A phenylalanine on a helix, with a lysine and an arginine each a turn away, is the most distinctive residue of this site on a ryanodine receptor Ryr domain-containing protein.

Target sequence: MATGATAEAFASPLELSIARVAHEVNKAYCESIGDMTQTNWEDAPQWQRDSAVKGVQLHLRDPNLGVSASHDAWMREKLDTGWTYGPLKDPVKKEHPCIVPYADLPAEQKAKDFIFRGVVHAIAREQAR

The binder is a 63-residue minibinder with two helices joined by a loop.

Starting sequence: QEEKEALKELVDRIIEKASKKLREELREEAAKGKLVPTFENISEDEADEIMEEIMEEVLEELR

A model of the two together, with the target as the first chain:
């Protein structure tokens, strides 16, 4: 969905720059733990670029937002629509391995959330100087 | 066009330096016997401090 009204298409140059930094630093983290499947920003699918831009905008608008907020909202929606925990993602059975309290998520998933927010906050503070 | 390329070059430098420092931090954690440095054994405030230190150092080098 590279056409039409996307979050990336409406993002400011600052928002795009932060999203790209956050994406690439998360990619470096993934590679350090053996995940070599992440692409650079330019080759990332549109949904992923849009998600990064939305996350940047969210953390810029609310600097006190905790790292778990997106997970908690996602999980509530899944539970409300009949999804449950399962060790493998299975849309037919409506099972997902991340339907657990945020504290119980795999530590590598939580690390990416901290890295993302840390990049946004640091660049926002630099802009405010 | 020149301004767009200058911004891209600055962003590329931030990415390069931040990625390098993050890898170094992870390597230091691995040297302490941790197989995967995942922030699991530290508080959210401590994880935030690690990222703040990495990014502040990177941005200071580029000022």
């Amino acid at each position: 969905m590279a056409t039409g009204a996307t979050a990336e298409a409406f993002a400011s140059p600052l928002e795009l720059s932060i999203a790209r930094v956050a994406h690439e630093v998360n990619k470096a983290y993934c590679e350090s733990i053996g995940d070599m499947t992440q692409t650079n920003w330019e080759d990332a699918p549109q949904w992923q670029r849009d998600s990064a831009v939305k996350g940047v905008q969210l953390h810029l608008r609310d600097p006190n937002l905790g790292v778990s907020a997106s997970h908690d909202a996602w999980m509530r929606e899944k539970l409300d629509t009949g999804w449950t925990y399962g060790p493998l993602k299975d849309p037919v059975k409506k099972e997902h391995p991340c339907i657990v309290p945020y504290a119980d998520l795999p530590a590598e998933q939580k690390a990416k959330d901290f890295i993302f927010r840390g990049v946004v906050h640091a660049i926002a503070r630099e802009q405010a100087r | 066009q020149e301004e767009k390329e200058a911004l891209k070059e600055l962003v590329d430098r931030i990415i390069e330096k931040a990625s390098k420092k993050l890898r170094e931090e992870l390597r230091e954690e691995a040297a302490k016997g941790k197989l995967v440095p995942t922030f699991e054994n530290i508080s959210e405030d401590e994880a935030d401090e690690i990222m703040e230190e990495i990014m502040e150092e990177v941005l200071e080098e580029l000022r």

All structures here are computed, and every statement about binding comes from a prediction about the interface, not a measurement. Each round alters the parent sequence, the best design so far, and is compared with it.

## Round 1

What does E40K do in the binder's loop?

Prediction: The variant is predicted to bind worse. Glu40 rests against target Ala107, whereas lysine meets target Glu108. The binder shifts, and its Asp48 loses a salt bridge to target Arg117, which may outweigh new contacts along the first helix.

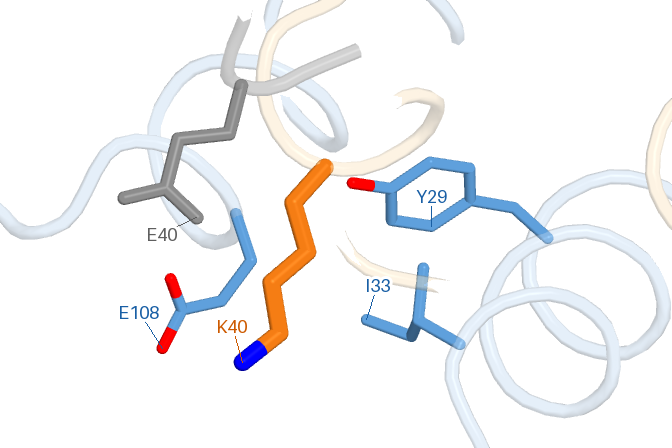
E40K near target Tyr29 and Glu108, with the old side chain overlaid in gray, the new one orange and target residues blue. Here and below, any dashes link polar atoms that lie close in one sampled model; the description keeps to bonds found in a majority of the models.

## Round 2

How does E40R compare with the parent sequence?

Prediction: Predicted affinity falls. Arginine trades target Ala107 for Glu108 and a backbone hydrogen bond with Tyr29, but the same salt bridge breaks. Both positive side chains seem to pull the binder out of position.

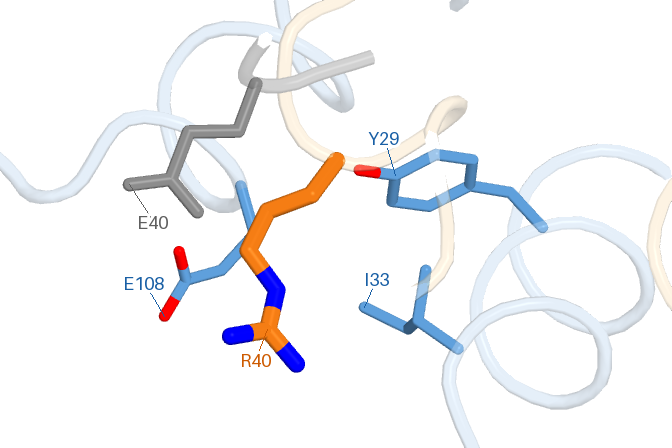
E40R, overlaid near target Tyr29, Ile33 and Glu108.

## Round 3

What follows from S19T/T38V, in the first helix and loop?

Prediction: The modelled interface improves, and both substitutions are carried forward. Where Ser19 only grazes the target, threonine's extra methyl group lets it settle against target Val25 and Ala28. Val38 gives up Thr38's contact with target Ala107. Closer helix packing is a plausible cause, though neither substitution is tested alone.

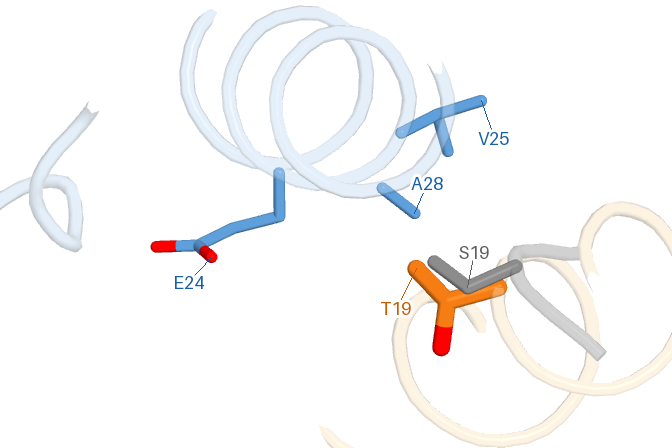
S19T beside target Glu24, Val25 and Ala28.

## Round 4

Does the larger loop ring of F39W matter?

Prediction: Predicted affinity holds level, and the parent sequence stays. Phe39 brushes target Ile33, while tryptophan reaches target Ala111, Phe114 and Ile115. The loss of a salt bridge between binder Glu44 and target Lys110 may offset that packing.

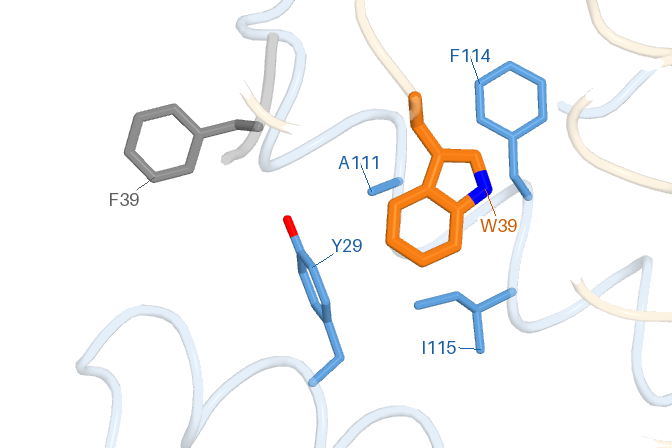
F39W, overlaid near target Ala111, Phe114 and Ile115.

## Round 5

What happens with T19R/R63E, in the first helix and at the binder's end?

Prediction: A large predicted loss follows, and the binder cannot be placed reliably. Arginine may be too bulky for Thr19's space at target Val25 and Ala28, while Glu63 could repel target Glu126, Arg63's salt-bridge partner. Either could be responsible.

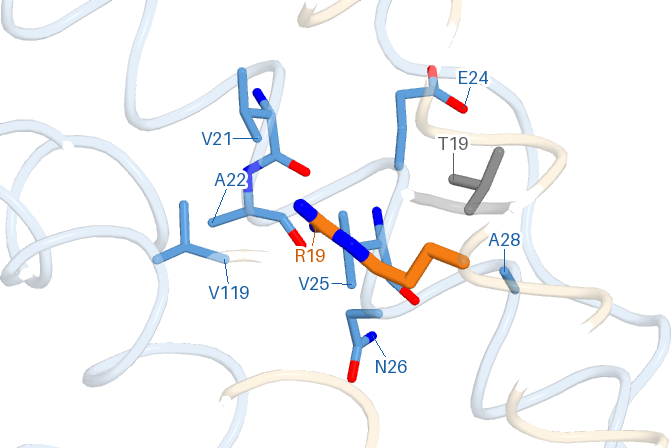
T19R laid onto the earlier pose, near target Glu24, Val25 and Ala28.

## Round 6

How does the first helix respond to I14K?

Prediction: The variant is predicted to bind far worse, with no dependable docking arrangement. Ile14 lies against target Val21, a nonpolar neighbor that probably cannot compensate for burying lysine's charge.

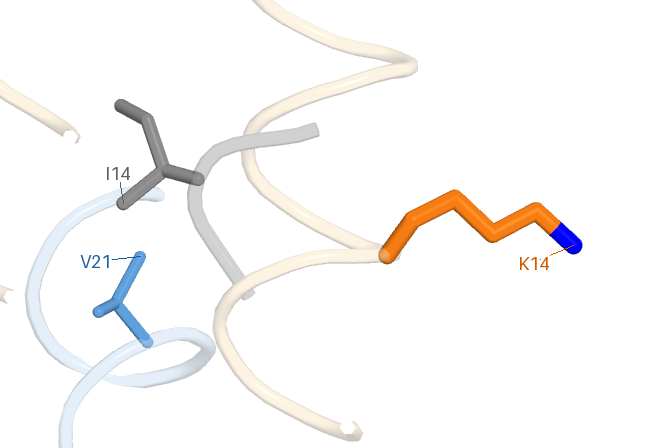
I14K beside target Val21.

## Round 7

What does a charge in the loop, F39R, do?

Prediction: Predicted affinity falls sharply, and the binder's placement becomes uncertain. Phe39's faint contact with target Ile33 does not explain this, though the tolerance of tryptophan suggests that an aromatic ring matters.

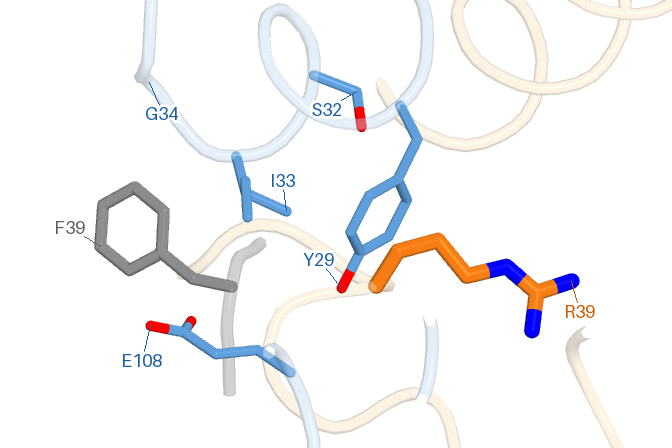
F39R laid onto the earlier pose, near target Tyr29, Ile33 and Glu108.

## Round 8

What about V38Q, one loop position earlier?

Prediction: The modelled interface is about as good as before, and valine stays. Val38 has no lasting target contact and glutamine only skims target Ile33, so little seems to depend on this side chain.

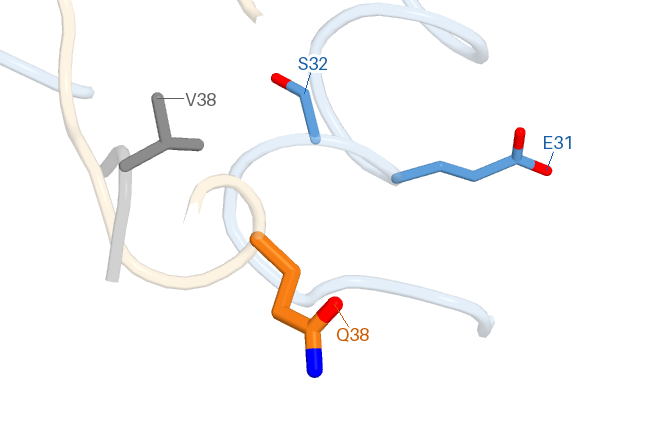
V38Q, overlaid near target Glu31 and Ser32.

## Round 9

What comes of trimming a first-helix side chain with T19A?

Prediction: The modelled interface deteriorates greatly. Thr19 fits against target Val25 and Ala28, but alanine scarcely reaches Ala28. Binder Arg23 and Glu44 also lose their salt bridges to target Glu31 and Lys110. Threonine's branched shape appears to seat the helix.

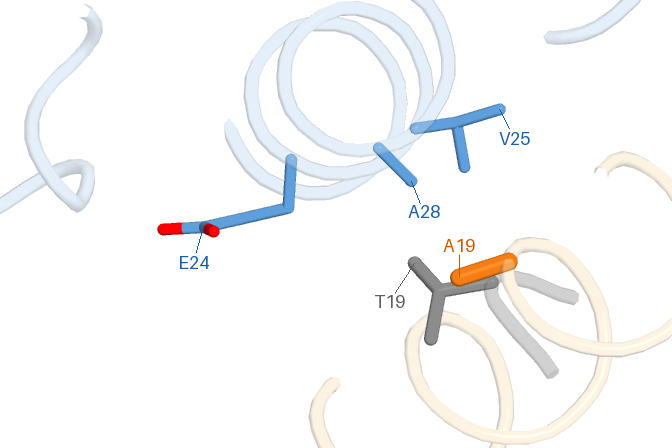
T19A beside target Glu24, Val25 and Ala28.

## Round 10

How does M55L/L59M, a swap within the second helix, fare?

Prediction: It is expected to reduce affinity greatly. Binder position 55 keeps target Val119 and Ala122 but loses Ile123, and position 59 keeps target Glu126 but loses Ala122. Both remain hydrophobic, so shape probably matters, though their separate effects are unknown.

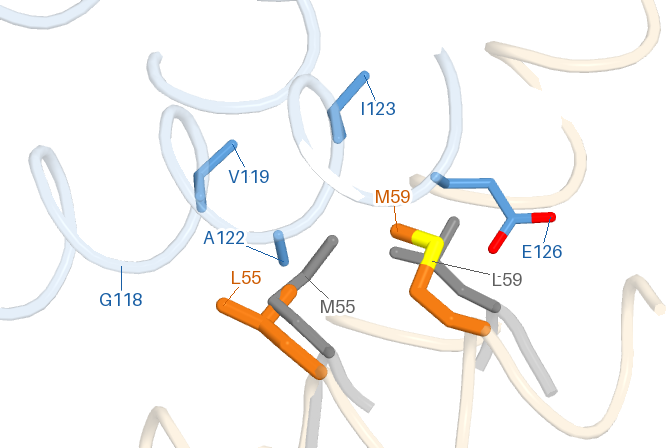
M55L/L59M near target Val119, Ala122, Ile123 and Glu126.

## Round 11

What does I15Y bring to the first helix?

Prediction: It brings a large predicted loss, with no trustworthy model of the complex. Ile15 nestles among target Arg20, Val21 and Glu24, where a long, rigid tyrosine probably lacks room.

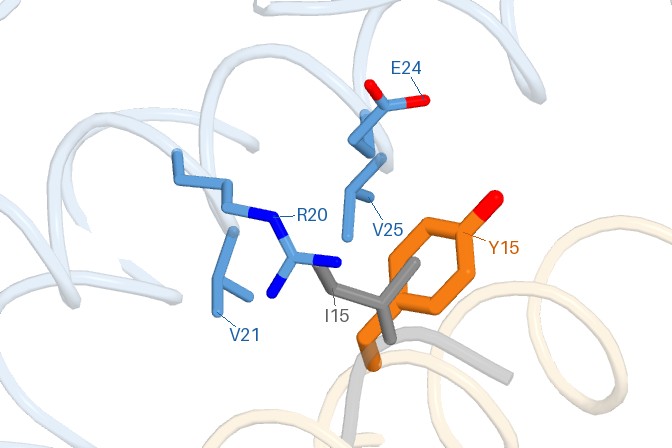
I15Y among target Arg20, Val21 and Glu24.

## Round 12

Does lengthening a second-helix acid with D48E make a difference?

Prediction: Predicted affinity rises, and Glu48 joins the parent sequence. Asp48 touches target Phe114. Glutamate keeps that contact, reaches target Gly118 and forms a salt bridge with Arg117. Its extra methylene likely brings the charges within pairing distance.

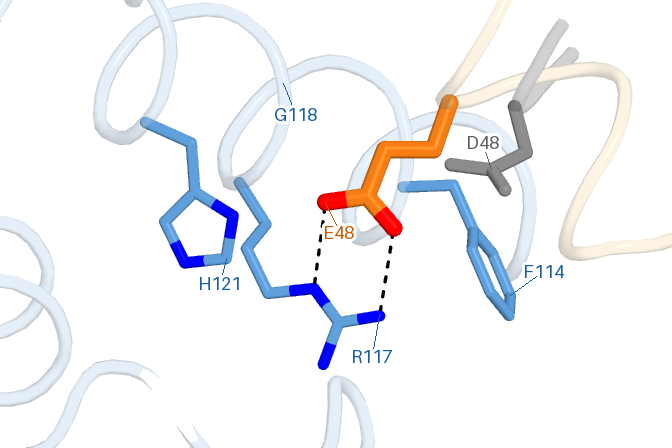
D48E beside target Phe114, Arg117 and Gly118.

## Round 13

What is the effect of E44P, early in the second helix?

Prediction: The variant is predicted to bind better and becomes the parent sequence. Proline gives up Glu44's salt bridge to target Lys110, but sits against that residue and Ala107 while retaining Phe114. Proline is often comfortable in a helix's first turn, so it may add packing without distorting the fold.

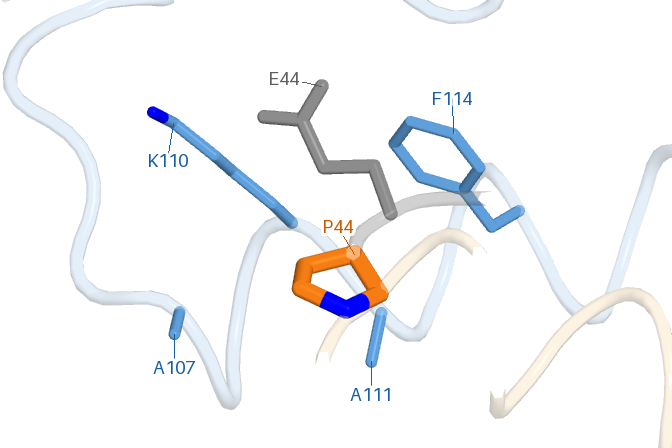
E44P beside target Ala107, Lys110 and Phe114.

## Round 14

How does A30I, late in the first helix, affect the design?

Prediction: Predicted affinity drops steeply. Neither residue has a persistent target contact, so the contacts do not explain it. Isoleucine might disturb the binder's own fold.

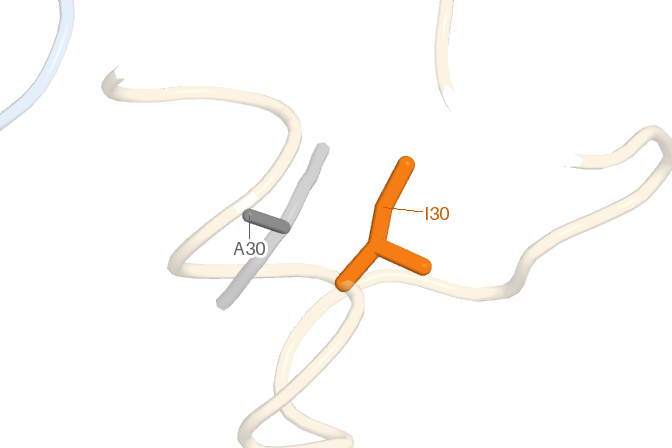
A30I, overlaid with no target residue close enough to draw.

## Round 15

What results from L59H, late in the second helix?

Prediction: The variant is predicted to bind far worse, and its position on the target is unresolved. Leu59 leans on target Ile123 and Glu126, and a flat, polar histidine probably cannot reproduce that packing.

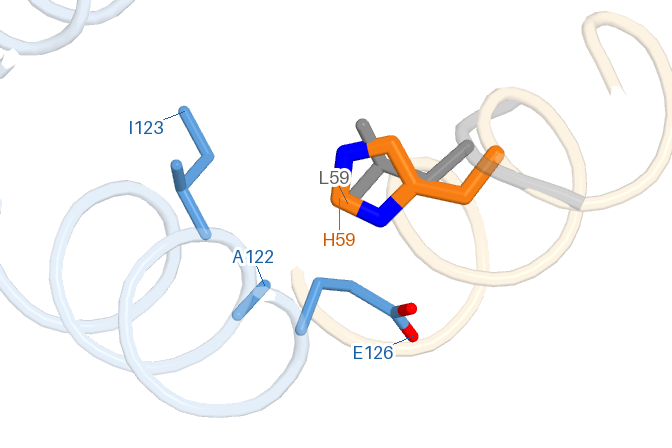
L59H near target Ala122, Ile123 and Glu126.

## Round 16

What do the smaller side chains of V38G/M51V do?

Prediction: Expected affinity is essentially unchanged, and neither substitution is kept. Loop position 38 stays clear of the target. In the second helix, Val51 loses Met51's contact with target Val119 but retains Val25 and Ile115, which may suffice.

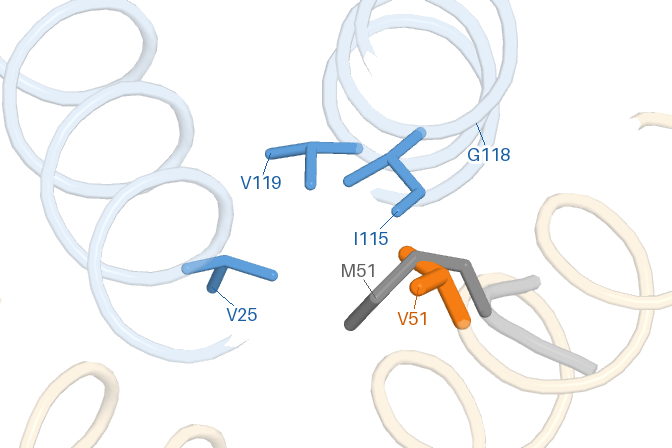
M51V near target Val25, Ile115 and Val119.

## Round 17

Does lengthening another second-helix acid, D45E, matter?

Prediction: No clear gain or loss is predicted, so Asp45 stays. Both acids touch target Phe114, and the longer one apparently finds no charged partner.

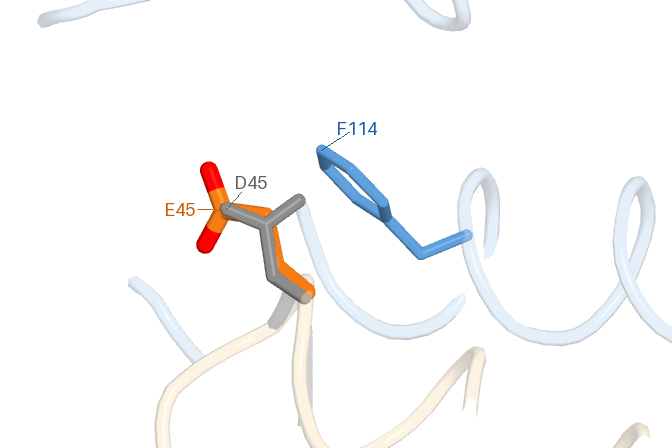
D45E beside target Phe114.

## Round 18

What does L35M do in the loop?

Prediction: The variant is predicted to bind about equally well, and Leu35 stays. Neither side chain consistently meets the target, which probably accounts for the tolerance.

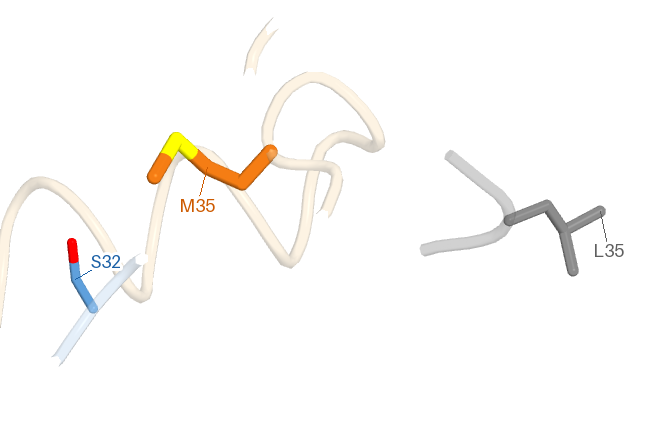
L35M, overlaid near target Ser32.

## What the target favors

The best design carries S19T/T38V/E44P/D48E and is predicted to bind far better than the starting sequence, with a confidently modelled interface.

Final sequence: QEEKEALKELVDRIIEKATKKLREELREEAAKGKLVPVFENISPDEAEEIMEEIMEEVLEELR

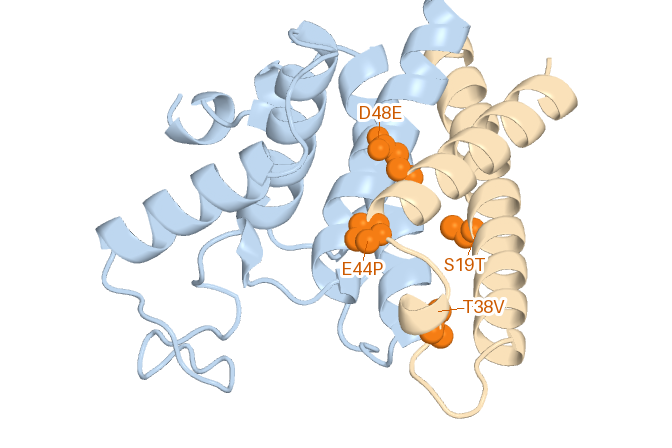
The final complex, with the target pale blue, the binder pale orange and the substituted side chains as orange spheres.

The predictions favor a closely fitted nonpolar core. On the binder's first helix, Ile14 and Ile15 cover target Val21, and a small, branched threonine at position 19 meets target Val25 and Ala28. On the second, Met51, Met55 and Leu59 follow target Ile115, Val119 and Ile123, with valine apparently tolerated at position 51.

Around target Phe114, they favor proline at binder position 44 and a glutamate at 48 that reaches target Arg117. An aromatic ring suits binder position 39. Further salt bridges line the modelled rim, joining binder Asp12 to target Arg20, binder Arg23 to target Glu31, binder Glu52 and Glu56 to target Arg125, and binder Arg63 to target Glu126, though none is tested alone.

In the binder, the predictions argue against positive charge at 14, 39 or 40, tyrosine at 15, alanine at 19, isoleucine at 30, histidine at 59, and the pairs T19R/R63E and M55L/L59M. Positions 35, 38 and 45 accept the substitutions tried with little predicted effect.